The target is a phage tail assembly chaperone-like domain-containing protein from Pseudomonas oryzihabitans.

Target sequence: MRYAHFDPISRTILGWLDTEAFSYPELPPTEQLIEVSDTDWELRTGDCWYLHTGDLVTQAPAVDPLLELQGQMRVWRDNQLTTTDRLVTRHRDEVDLGKDTTLTSERYQELLIYRDALRNWPATTGFPKDEQPSPPSWLYN

Starting minibinder sequence: SEEVVRELVALLRERGVSEEDIEFIAKKLEKIPAQFRANYEFPAPVGGRLYRFYKENGKWELEIR

A model of the two together, with the target as the first chain:
Amino acid sequence: MRYAHFDPISRTILGWLDTEAFSYPELPPTEQLIEVSDTDWELRTGDCWYLHTGDLVTQAPAVDPLLELQGQMRVWRDNQLTTTDRLVTRHRDEVDLGKDTTLTSERYQELLIYRDALRNWPATTGFPKDEQPSPPSWLYN
Amino acid sequence: SEEVVRELVALLRERGVSEEDIEFIAKKLEKIPAQFRANYEFPAPVGGRLYRFYKENGKWELEIR
Repeated sequence: MRYAHFDPISRTILGWLDTEAFSYPELPPTEQLIEVSDTDWELRTGDCWYLHTGDLVTQAPAVDPLLELQGQMRVWRDNQLTTTDRLVTRHRDEVDLGKDTTLTSERYQELLIYRDALRNWPATTGFPKDEQPSPPSWLYN
Repeated sequence: SEEVVRELVALLRERGVSEEDIEFIAKKLEKIPAQFRANYEFPAPVGGRLYRFYKENGKWELEIR
């Protein structure tokens, strides 16, 4: 059987295998292998190959600028939620222990409103092109 | 391991493979776990050649087509 081994992240072809011609100490996961037609096998030389929509191609797939921006904005949003998790946890612990809280009740509410805006932003009509939700002015100062 | 990649790169240089092809193949090798590298075919952009590494008597060898 003739296979191409592709990188699942970049979709580039890493190498070509023929299990009838050679022995392999171990094969990569079947999810990272695609069967190669006789035509593509004969043409496998000389170029950088990619797996695009189930097909082997030599033209790098176009990057959709909107999809790229969506990905970037989701990463930014997730980082904001992760960064502020500590403030939420700290406030809840302080309240439960009966301590004076580091955030006032008003600032804590502003933080929760900001976090809710972050969670809902990808579902809004303006995502990813519209301006990101604005953090409270005290959060990063 | 990175030591195996260095050994395979040295085989390519010993056979007079261009630095452009060596760099192309090395990038592929770095992404393939060491246990899978034997008997892969690596096409490279210069000259339309196919490169295959294999073990014989415990040593890495190189076939060029």

All structures and binding effects described here were predicted by computation, and none was measured.

## Mutant 1: Tyr40 to Asp

With binder Tyr40 changed to Asp, the modelled complex seemed far more loosely bound than with the starting design, which remained the template, the best design so far. From its loop, Tyr40 had hydrogen-bonded to target His5 and lain against His5, Gly15 and Leu17. The mutant could not be placed reliably on the target, perhaps because a short, charged side chain suited this largely nonpolar patch poorly.

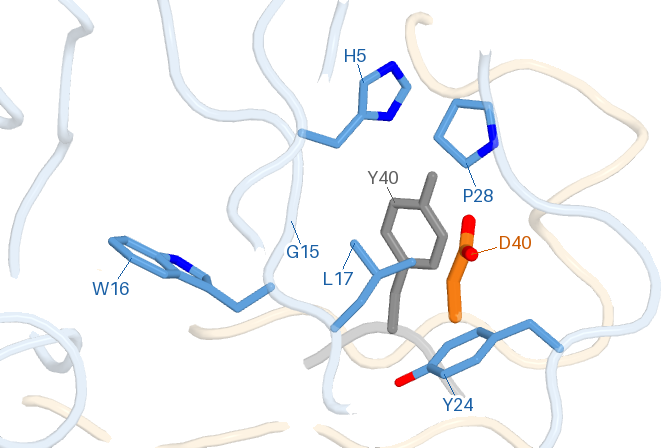
Tyr40 (gray) to Asp (orange), overlaid on the template's pose, with target residues including His5, Gly15 and Leu17 in blue. Dashes in these pictures mark polar contacts in a single prediction; the description keeps to bonds found in a majority of the models.

## Mutant 2: Lys28 to Arg

For the Lys28 to Arg mutant, the predicted strength of binding grew, and it became the template. From the binder's second helix, both side chains hydrogen-bonded to the backbone of target Ile13 and rested on Leu14. Binder Phe24 moved from target Cys48 to Asp47, but such similar contacts did not clearly explain the gain.

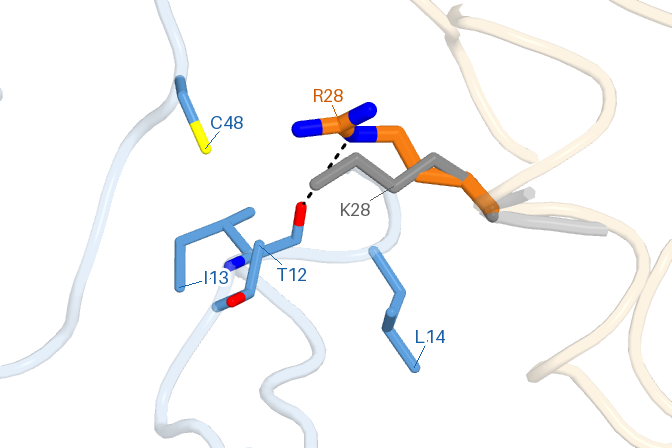
Lys28 to Arg, beside target Ile13 and Leu14.

## Mutant 3: Positions 38 and 40

The mutant carrying Ala38 to Glu and Tyr40 to Phe was compared with the template, and its predicted binding was judged far worse. No dependable binding arrangement emerged. In the binder's loop, Ala38 had only grazed target Tyr24, while Phe40 lacked the hydroxyl needed to bond to target His5. Either that loss or the new charge could have been responsible.

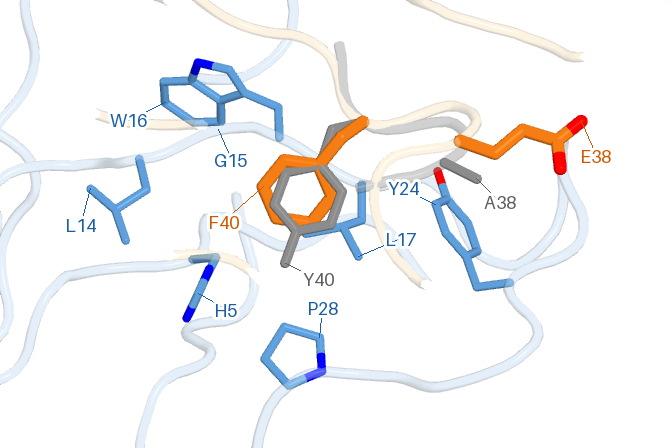
Ala38 to Glu and Tyr40 to Phe, near target His5, Leu17 and Tyr24.

## Mutant 4: Positions 35 and 40

As for Gln35 to Arg with Tyr40 to Gln, the binder ended up binding better in the prediction, and both loop changes joined the template. Gln35 had hardly reached target Glu26, whereas Arg35 formed a salt bridge with it. Gln40 packed less extensively than tyrosine but kept the hydrogen bond to target His5 and the contact with Leu17. Binder Ile32, Phe36 and Phe42 also gained contacts with target His5, Pro29 and Gly15, respectively. Neither change could be credited alone.

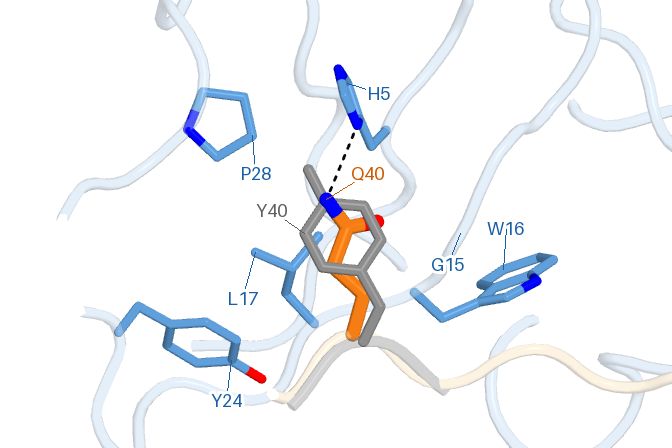
Tyr40 to Gln, near target His5 and Leu17.

## Mutant 5: Positions 2 and 30

Put simply, Glu2 to Asp with Glu30 to Arg was predicted to leave the binder sticking about as before, and neither was kept. These positions, in the first and second helices, had no lasting contact with the target before or after. Binder Phe24 lost its contact with target Asp47 at no evident cost.

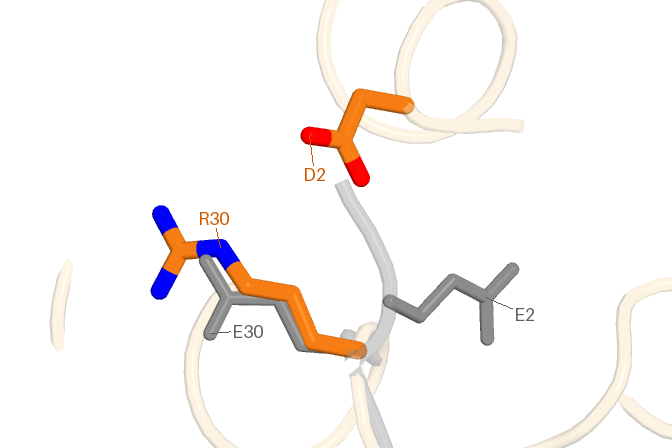
Glu2 to Asp and Glu30 to Arg, with the template overlaid on the new pose and no target residue close enough to draw.

## Mutant 6: Arg28 to Tyr

The computed verdict on Arg28 to Tyr was greatly reduced binding. Tyrosine still leaned on target Leu14 but made no hydrogen bond to the Ile13 backbone. Among other shifts, binder Phe42 came away from target Leu14 and Gly15. Since lysine and arginine had both made that bond, the site appeared to prefer a long, flexible, positively charged donor.

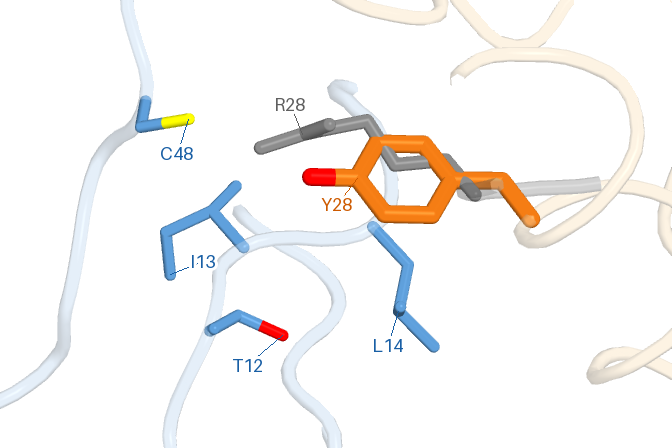
Arg28 to Tyr, beside target Ile13 and Leu14.

## Mutant 7: Positions 28, 42 and 52

With Arg28 to Met, Phe42 to Ser and Arg52 to Met, the modelled complex seemed much more loosely bound, and its geometry was uncertain. Methionine could not replace the hydrogen bond from Arg28 to target Ile13, and serine lacked the ring that Phe42 had laid on target Leu14 and Gly15. Arg52, in the binder's first strand, had rested against target Phe22. Any of these changes might have mattered.

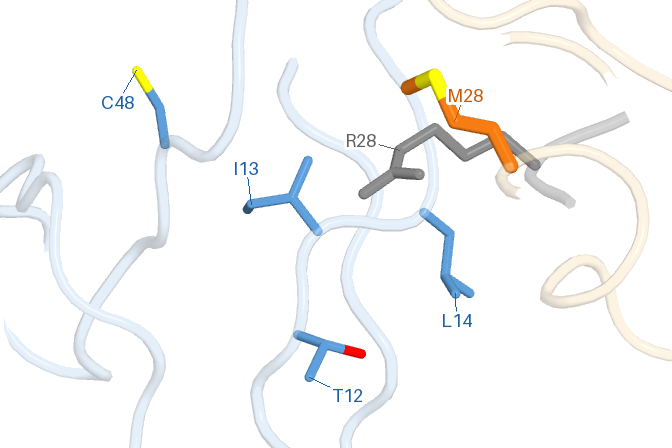
Arg28 to Met, beside target Ile13 and Leu14.

## Mutant 8: Positions 36, 40 and 43

For the mutant combining Phe36 to Tyr, Gln40 to Leu and Pro43 to His, the expected strength of binding shrank sharply. Tyr36 kept the loop's contacts with target Glu26 through Pro29. Leu40 lay against target Gly15, Trp16 and Leu17 but could not hydrogen-bond to His5. His43 gave up proline's contact with target Trp16 and bonded to the Arg44 backbone. The binder also shifted as a whole, further obscuring the cause.

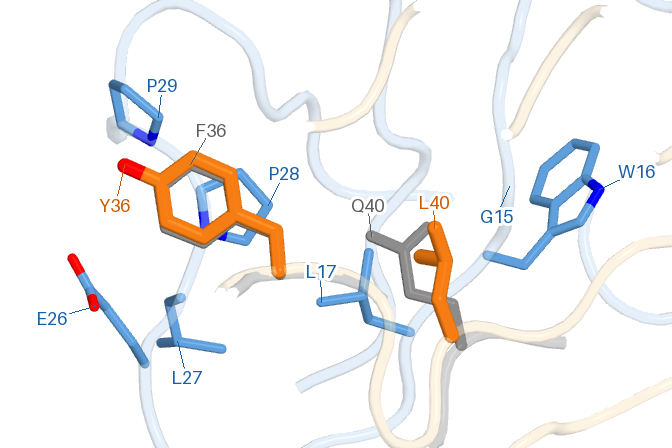
Phe36 to Tyr and Gln40 to Leu, with target Gly15 through Leu17 and Glu26 through Pro29.

## Mutant 9: Positions 42 and 43

When Phe42 to Leu with Pro43 to His was set against the template, its predicted binding was judged far worse. The original loop pair had covered target Leu14, Gly15, Trp16 and Thr45. The new pair gave no trustworthy placement, possibly because the flat aromatic ring, the rigid proline or both had helped the loop fit.

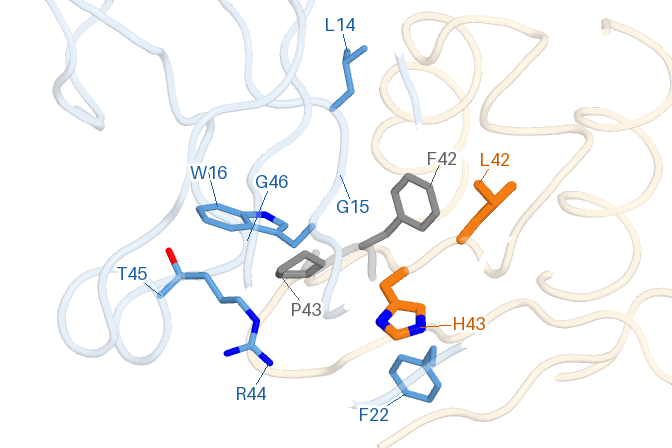
Phe42 to Leu and Pro43 to His, overlaid on the template's pose near target Leu14, Trp16 and Thr45.

## Mutant 10: Positions 35 and 40

As for Arg35 to Lys with Gln40 to Asn, the binder ended up with much weaker predicted binding. Lys35 preserved the salt bridge to target Glu26. Asn40 still touched target Leu17 but lost the hydrogen bond to His5, and binder Ile32 and Phe42 lost contact with target His5 and Gly15, respectively. Asparagine is one methylene shorter than glutamine, so insufficient reach was a plausible cause, although it was not tested alone.

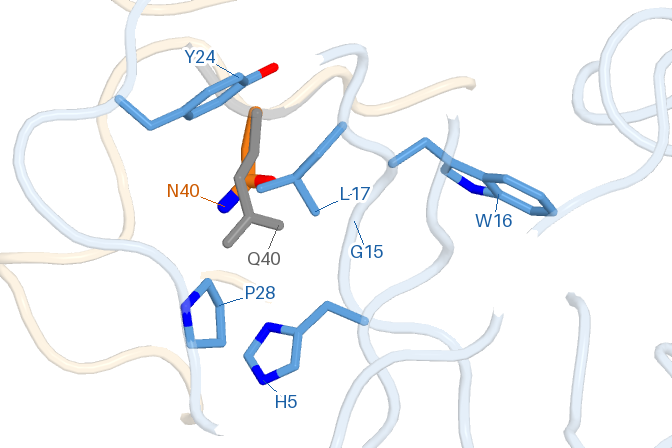
Gln40 to Asn, near target His5 and Leu17.

## Mutant 11: Positions 50 and 52

In short, Leu50 to Ala with Arg52 to Lys was predicted to make the binder stick less tightly. In the first strand, Leu50 had just brushed target Arg44, and alanine made no sustained contact. Lys52 lay on target Phe22 as arginine had. With some packing even gained elsewhere, the contacts left the decline unexplained.

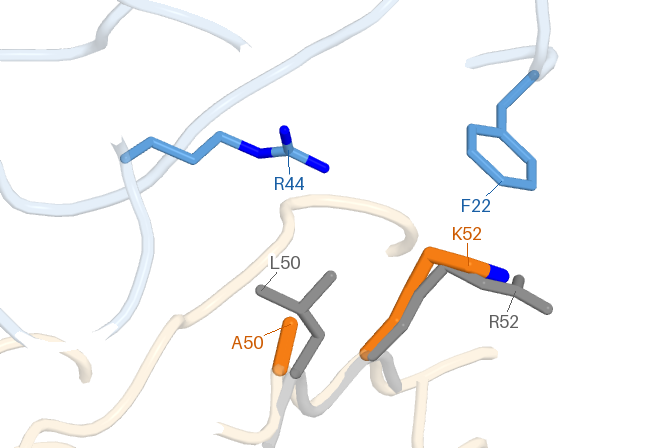
Leu50 to Ala and Arg52 to Lys, with target Phe22 and Arg44.

## Mutant 12: Positions 35, 38 and 41

The verdict on Arg35 to Tyr, Ala38 to Met and Glu41 to Lys was a steep fall in predicted binding, with no convincing fit to the target. Ala38 had only skimmed target Tyr24 and Pro25, but Arg35 and Glu41 had formed salt bridges with target Glu26 and Arg44, respectively. Removing both charge pairs, and potentially setting lysine against a like charge, may have undone the loop's hold.

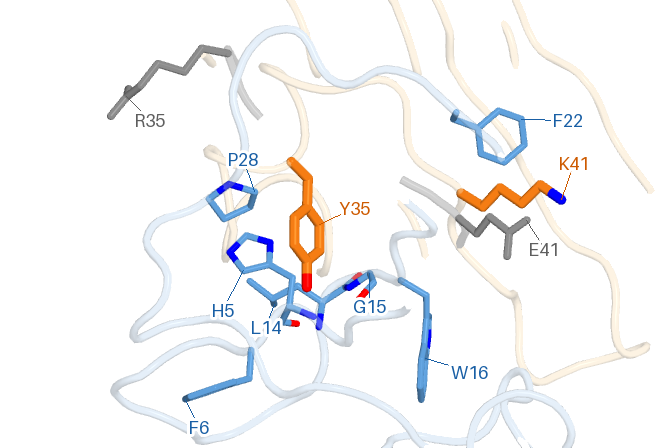
Arg35 to Tyr and Glu41 to Lys, overlaid on the template's pose near target His5, Trp16 and Pro28.

## Mutant 13: Pro43 to Thr

With Pro43 to Thr, the computed complex seemed far more loosely bound. Proline had nestled against target Trp16 and Thr45, whereas the mutant's position on the target was unresolved. A proline ring both packs well on aromatic side chains and restricts the backbone, and threonine may have failed in either role.

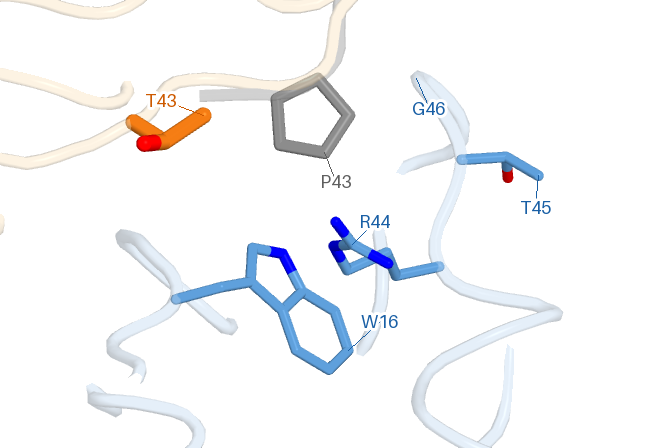
Pro43 to Thr, overlaid on the template's pose beside target Trp16 and Thr45.

## Mutant 14: Pro43 to Leu

For the Pro43 to Leu mutant, the predicted strength of binding dropped steeply, again without a reliable placement. A nonpolar side chain was thus not enough beside target Trp16 and Thr45. Together with the threonine and histidine mutants, this suggested a need for proline's compact shape or rigidity.

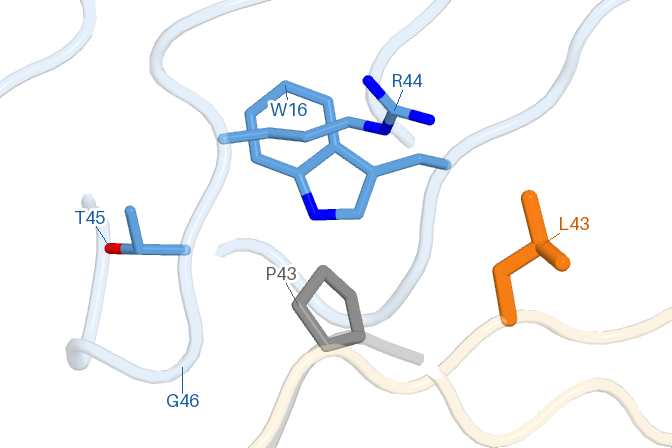
Pro43 to Leu, overlaid on the template's pose beside target Trp16 and Thr45.

## Mutant 15: Positions 20, 30 and 46

The mutant with Glu20 to Arg, Glu30 to Arg and Val46 to Pro was weighed against the template. Its predicted binding was judged better, and all three changes were carried forward. Positions 20 and 30, in the second helix, still made no steady contact. Unlike valine, Pro46 lightly touched target Thr45 and Gly46. Binder Pro45 settled onto target Asp47, which binder Phe24 left, and binder Leu50 met target Thr45. The new proline may have stiffened the loop favorably, but the added positive charge could also have contributed.

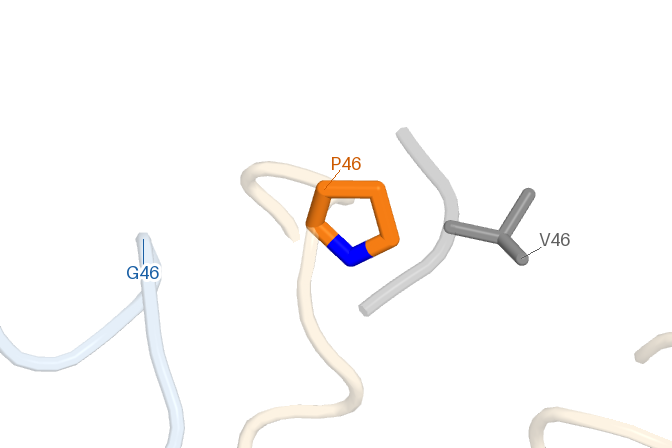
Val46 to Pro near target Gly46, with the earlier binder overlaid on the new pose.

## Mutant 16: Positions 39, 45 and 50

As for Asn39 to Leu, Pro45 to Gly and Leu50 to Glu, the binder ended up binding far worse in the model, which could not position it with confidence. In the loop, Asn39 had packed against target Phe22 and Tyr24 and hydrogen-bonded to the Ser23 backbone, a bond leucine's side chain could not make. Pro45 and Leu50 had contacted target Asp47 and Thr45, respectively. Lost bonding, lost packing and a floppier loop were all possible causes.

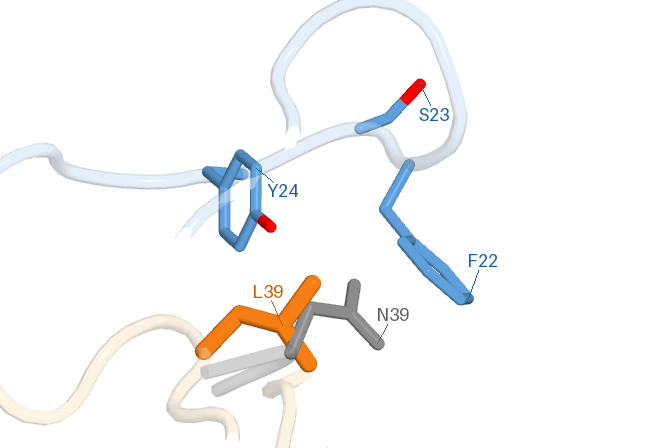
Asn39 to Leu, beside target Phe22, Ser23 and Tyr24.

## Mutant 17: Positions 41 and 50

Put simply, Glu41 to Val with Leu50 to Met was predicted to make the binder stick much less tightly. Val41 kept the backbone-to-backbone hydrogen bond with target Trp16 but lost the salt bridge to Arg44. Met50 left target Thr45 and scarcely reached Arg44. The backbone bond apparently could not make up for these side-chain losses.

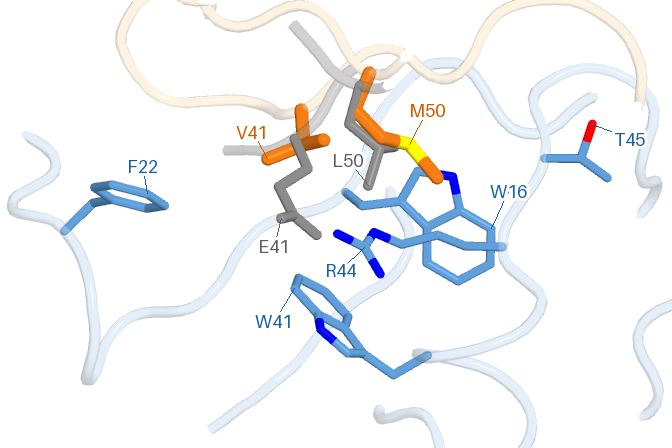
Glu41 to Val and Leu50 to Met, near target Trp16, Arg44 and Thr45.

## Mutant 18: Positions 31, 41 and 50

The computed verdict on Lys31 to Arg, Glu41 to Ser and Leu50 to Glu was reduced binding. In the second helix, Arg31 retained lysine's salt bridge to target Asp7 and its contact with Leu14. Ser41 kept the backbone bond to target Trp16 but lost the bridge to Arg44, which binder Glu50 took over while leaving target Thr45. The relocated charge pair may have compensated only in part.

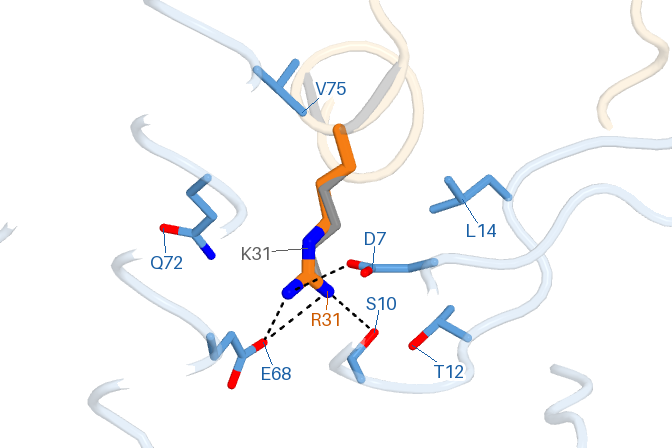
Lys31 to Arg near target Asp7 and Leu14, with the template overlaid on the new pose.

## Mutant 19: Positions 40 and 46

With Gln40 to Asn and Pro46 to Thr, the modelled complex seemed far more loosely bound. Asn40 left target His5 and Leu17 and bonded instead to the backbone of Leu14 and Trp16. Thr46 lost proline's light touch on the target, binder Ile32 left target His5, and binder Phe42 left target Leu14 and Gly15. As in mutant 10, the shorter amide was a likely contributor, though not an isolated one.

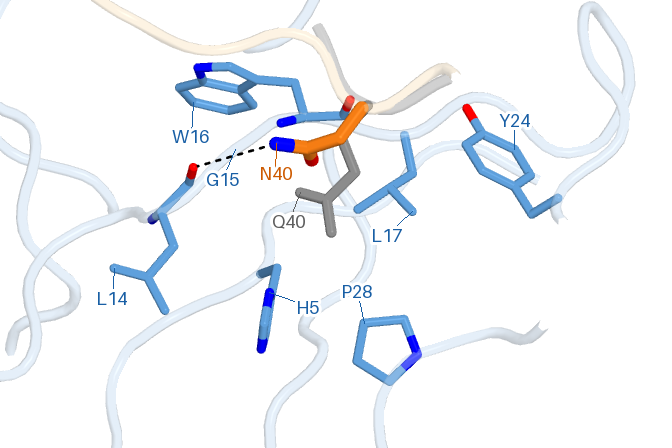
Gln40 to Asn, near target His5, Leu14 and Trp16.

## The resulting design

The best design was mutant 15, predicted to bind far better than the start and modelled with a confident interface. It carried Glu20 to Arg, Lys28 to Arg, Glu30 to Arg, Gln35 to Arg, Tyr40 to Gln and Val46 to Pro.

Final sequence: SEEVVRELVALLRERGVSERDIEFIAKRLRKIPARFRANQEFPAPPGGRLYRFYKENGKWELEIR

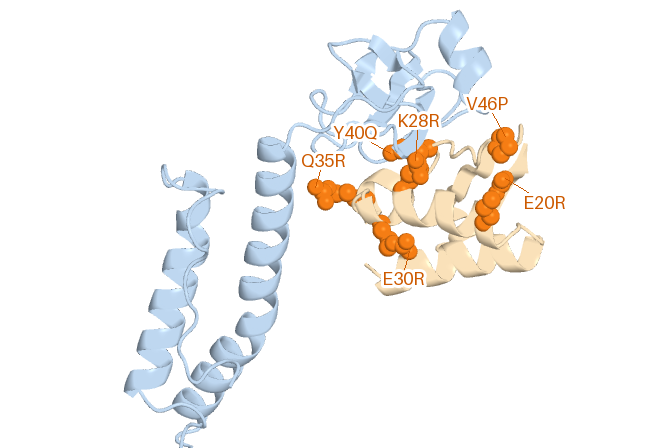
The final complex, with the target pale blue, the binder pale orange and side chains that differ from the start as orange spheres.

## What the target wanted

The predictions favored a binder loop fitted closely along the target strand from Leu14 to Leu17. At binder position 40, they preferred a neutral side chain long enough to hydrogen-bond to target His5, as glutamine and tyrosine did. At position 43 they preferred proline against target Trp16 and Thr45. At position 28, arginine on target Leu14 did best, although its hydrogen bond to Ile13 did not appear in the final model. Single changes showed that each of these positions mattered.

Evidence elsewhere came from contacts and combined changes and was less decisive. The favored design matched charges, pairing binder Lys31, Arg35 and Glu41 with target Asp7, Glu26 and Arg44, respectively. It laid the aromatic ring of binder Phe36 over target Glu26 through Pro29, and that of binder Phe42 over target Leu14 and Gly15. Binder Asn39 offered an amide to the target's Ser23 backbone, while binder Pro45, Pro46, Leu50 and Arg52 supplied surrounding contacts.

The predictions argued against a short, acidic or purely nonpolar side chain at binder position 40, against replacing Pro43 or Phe42, and against removing the charge at 28 or 41. Even conservative changes deserved caution, since reach and shape appeared to count alongside chemical class.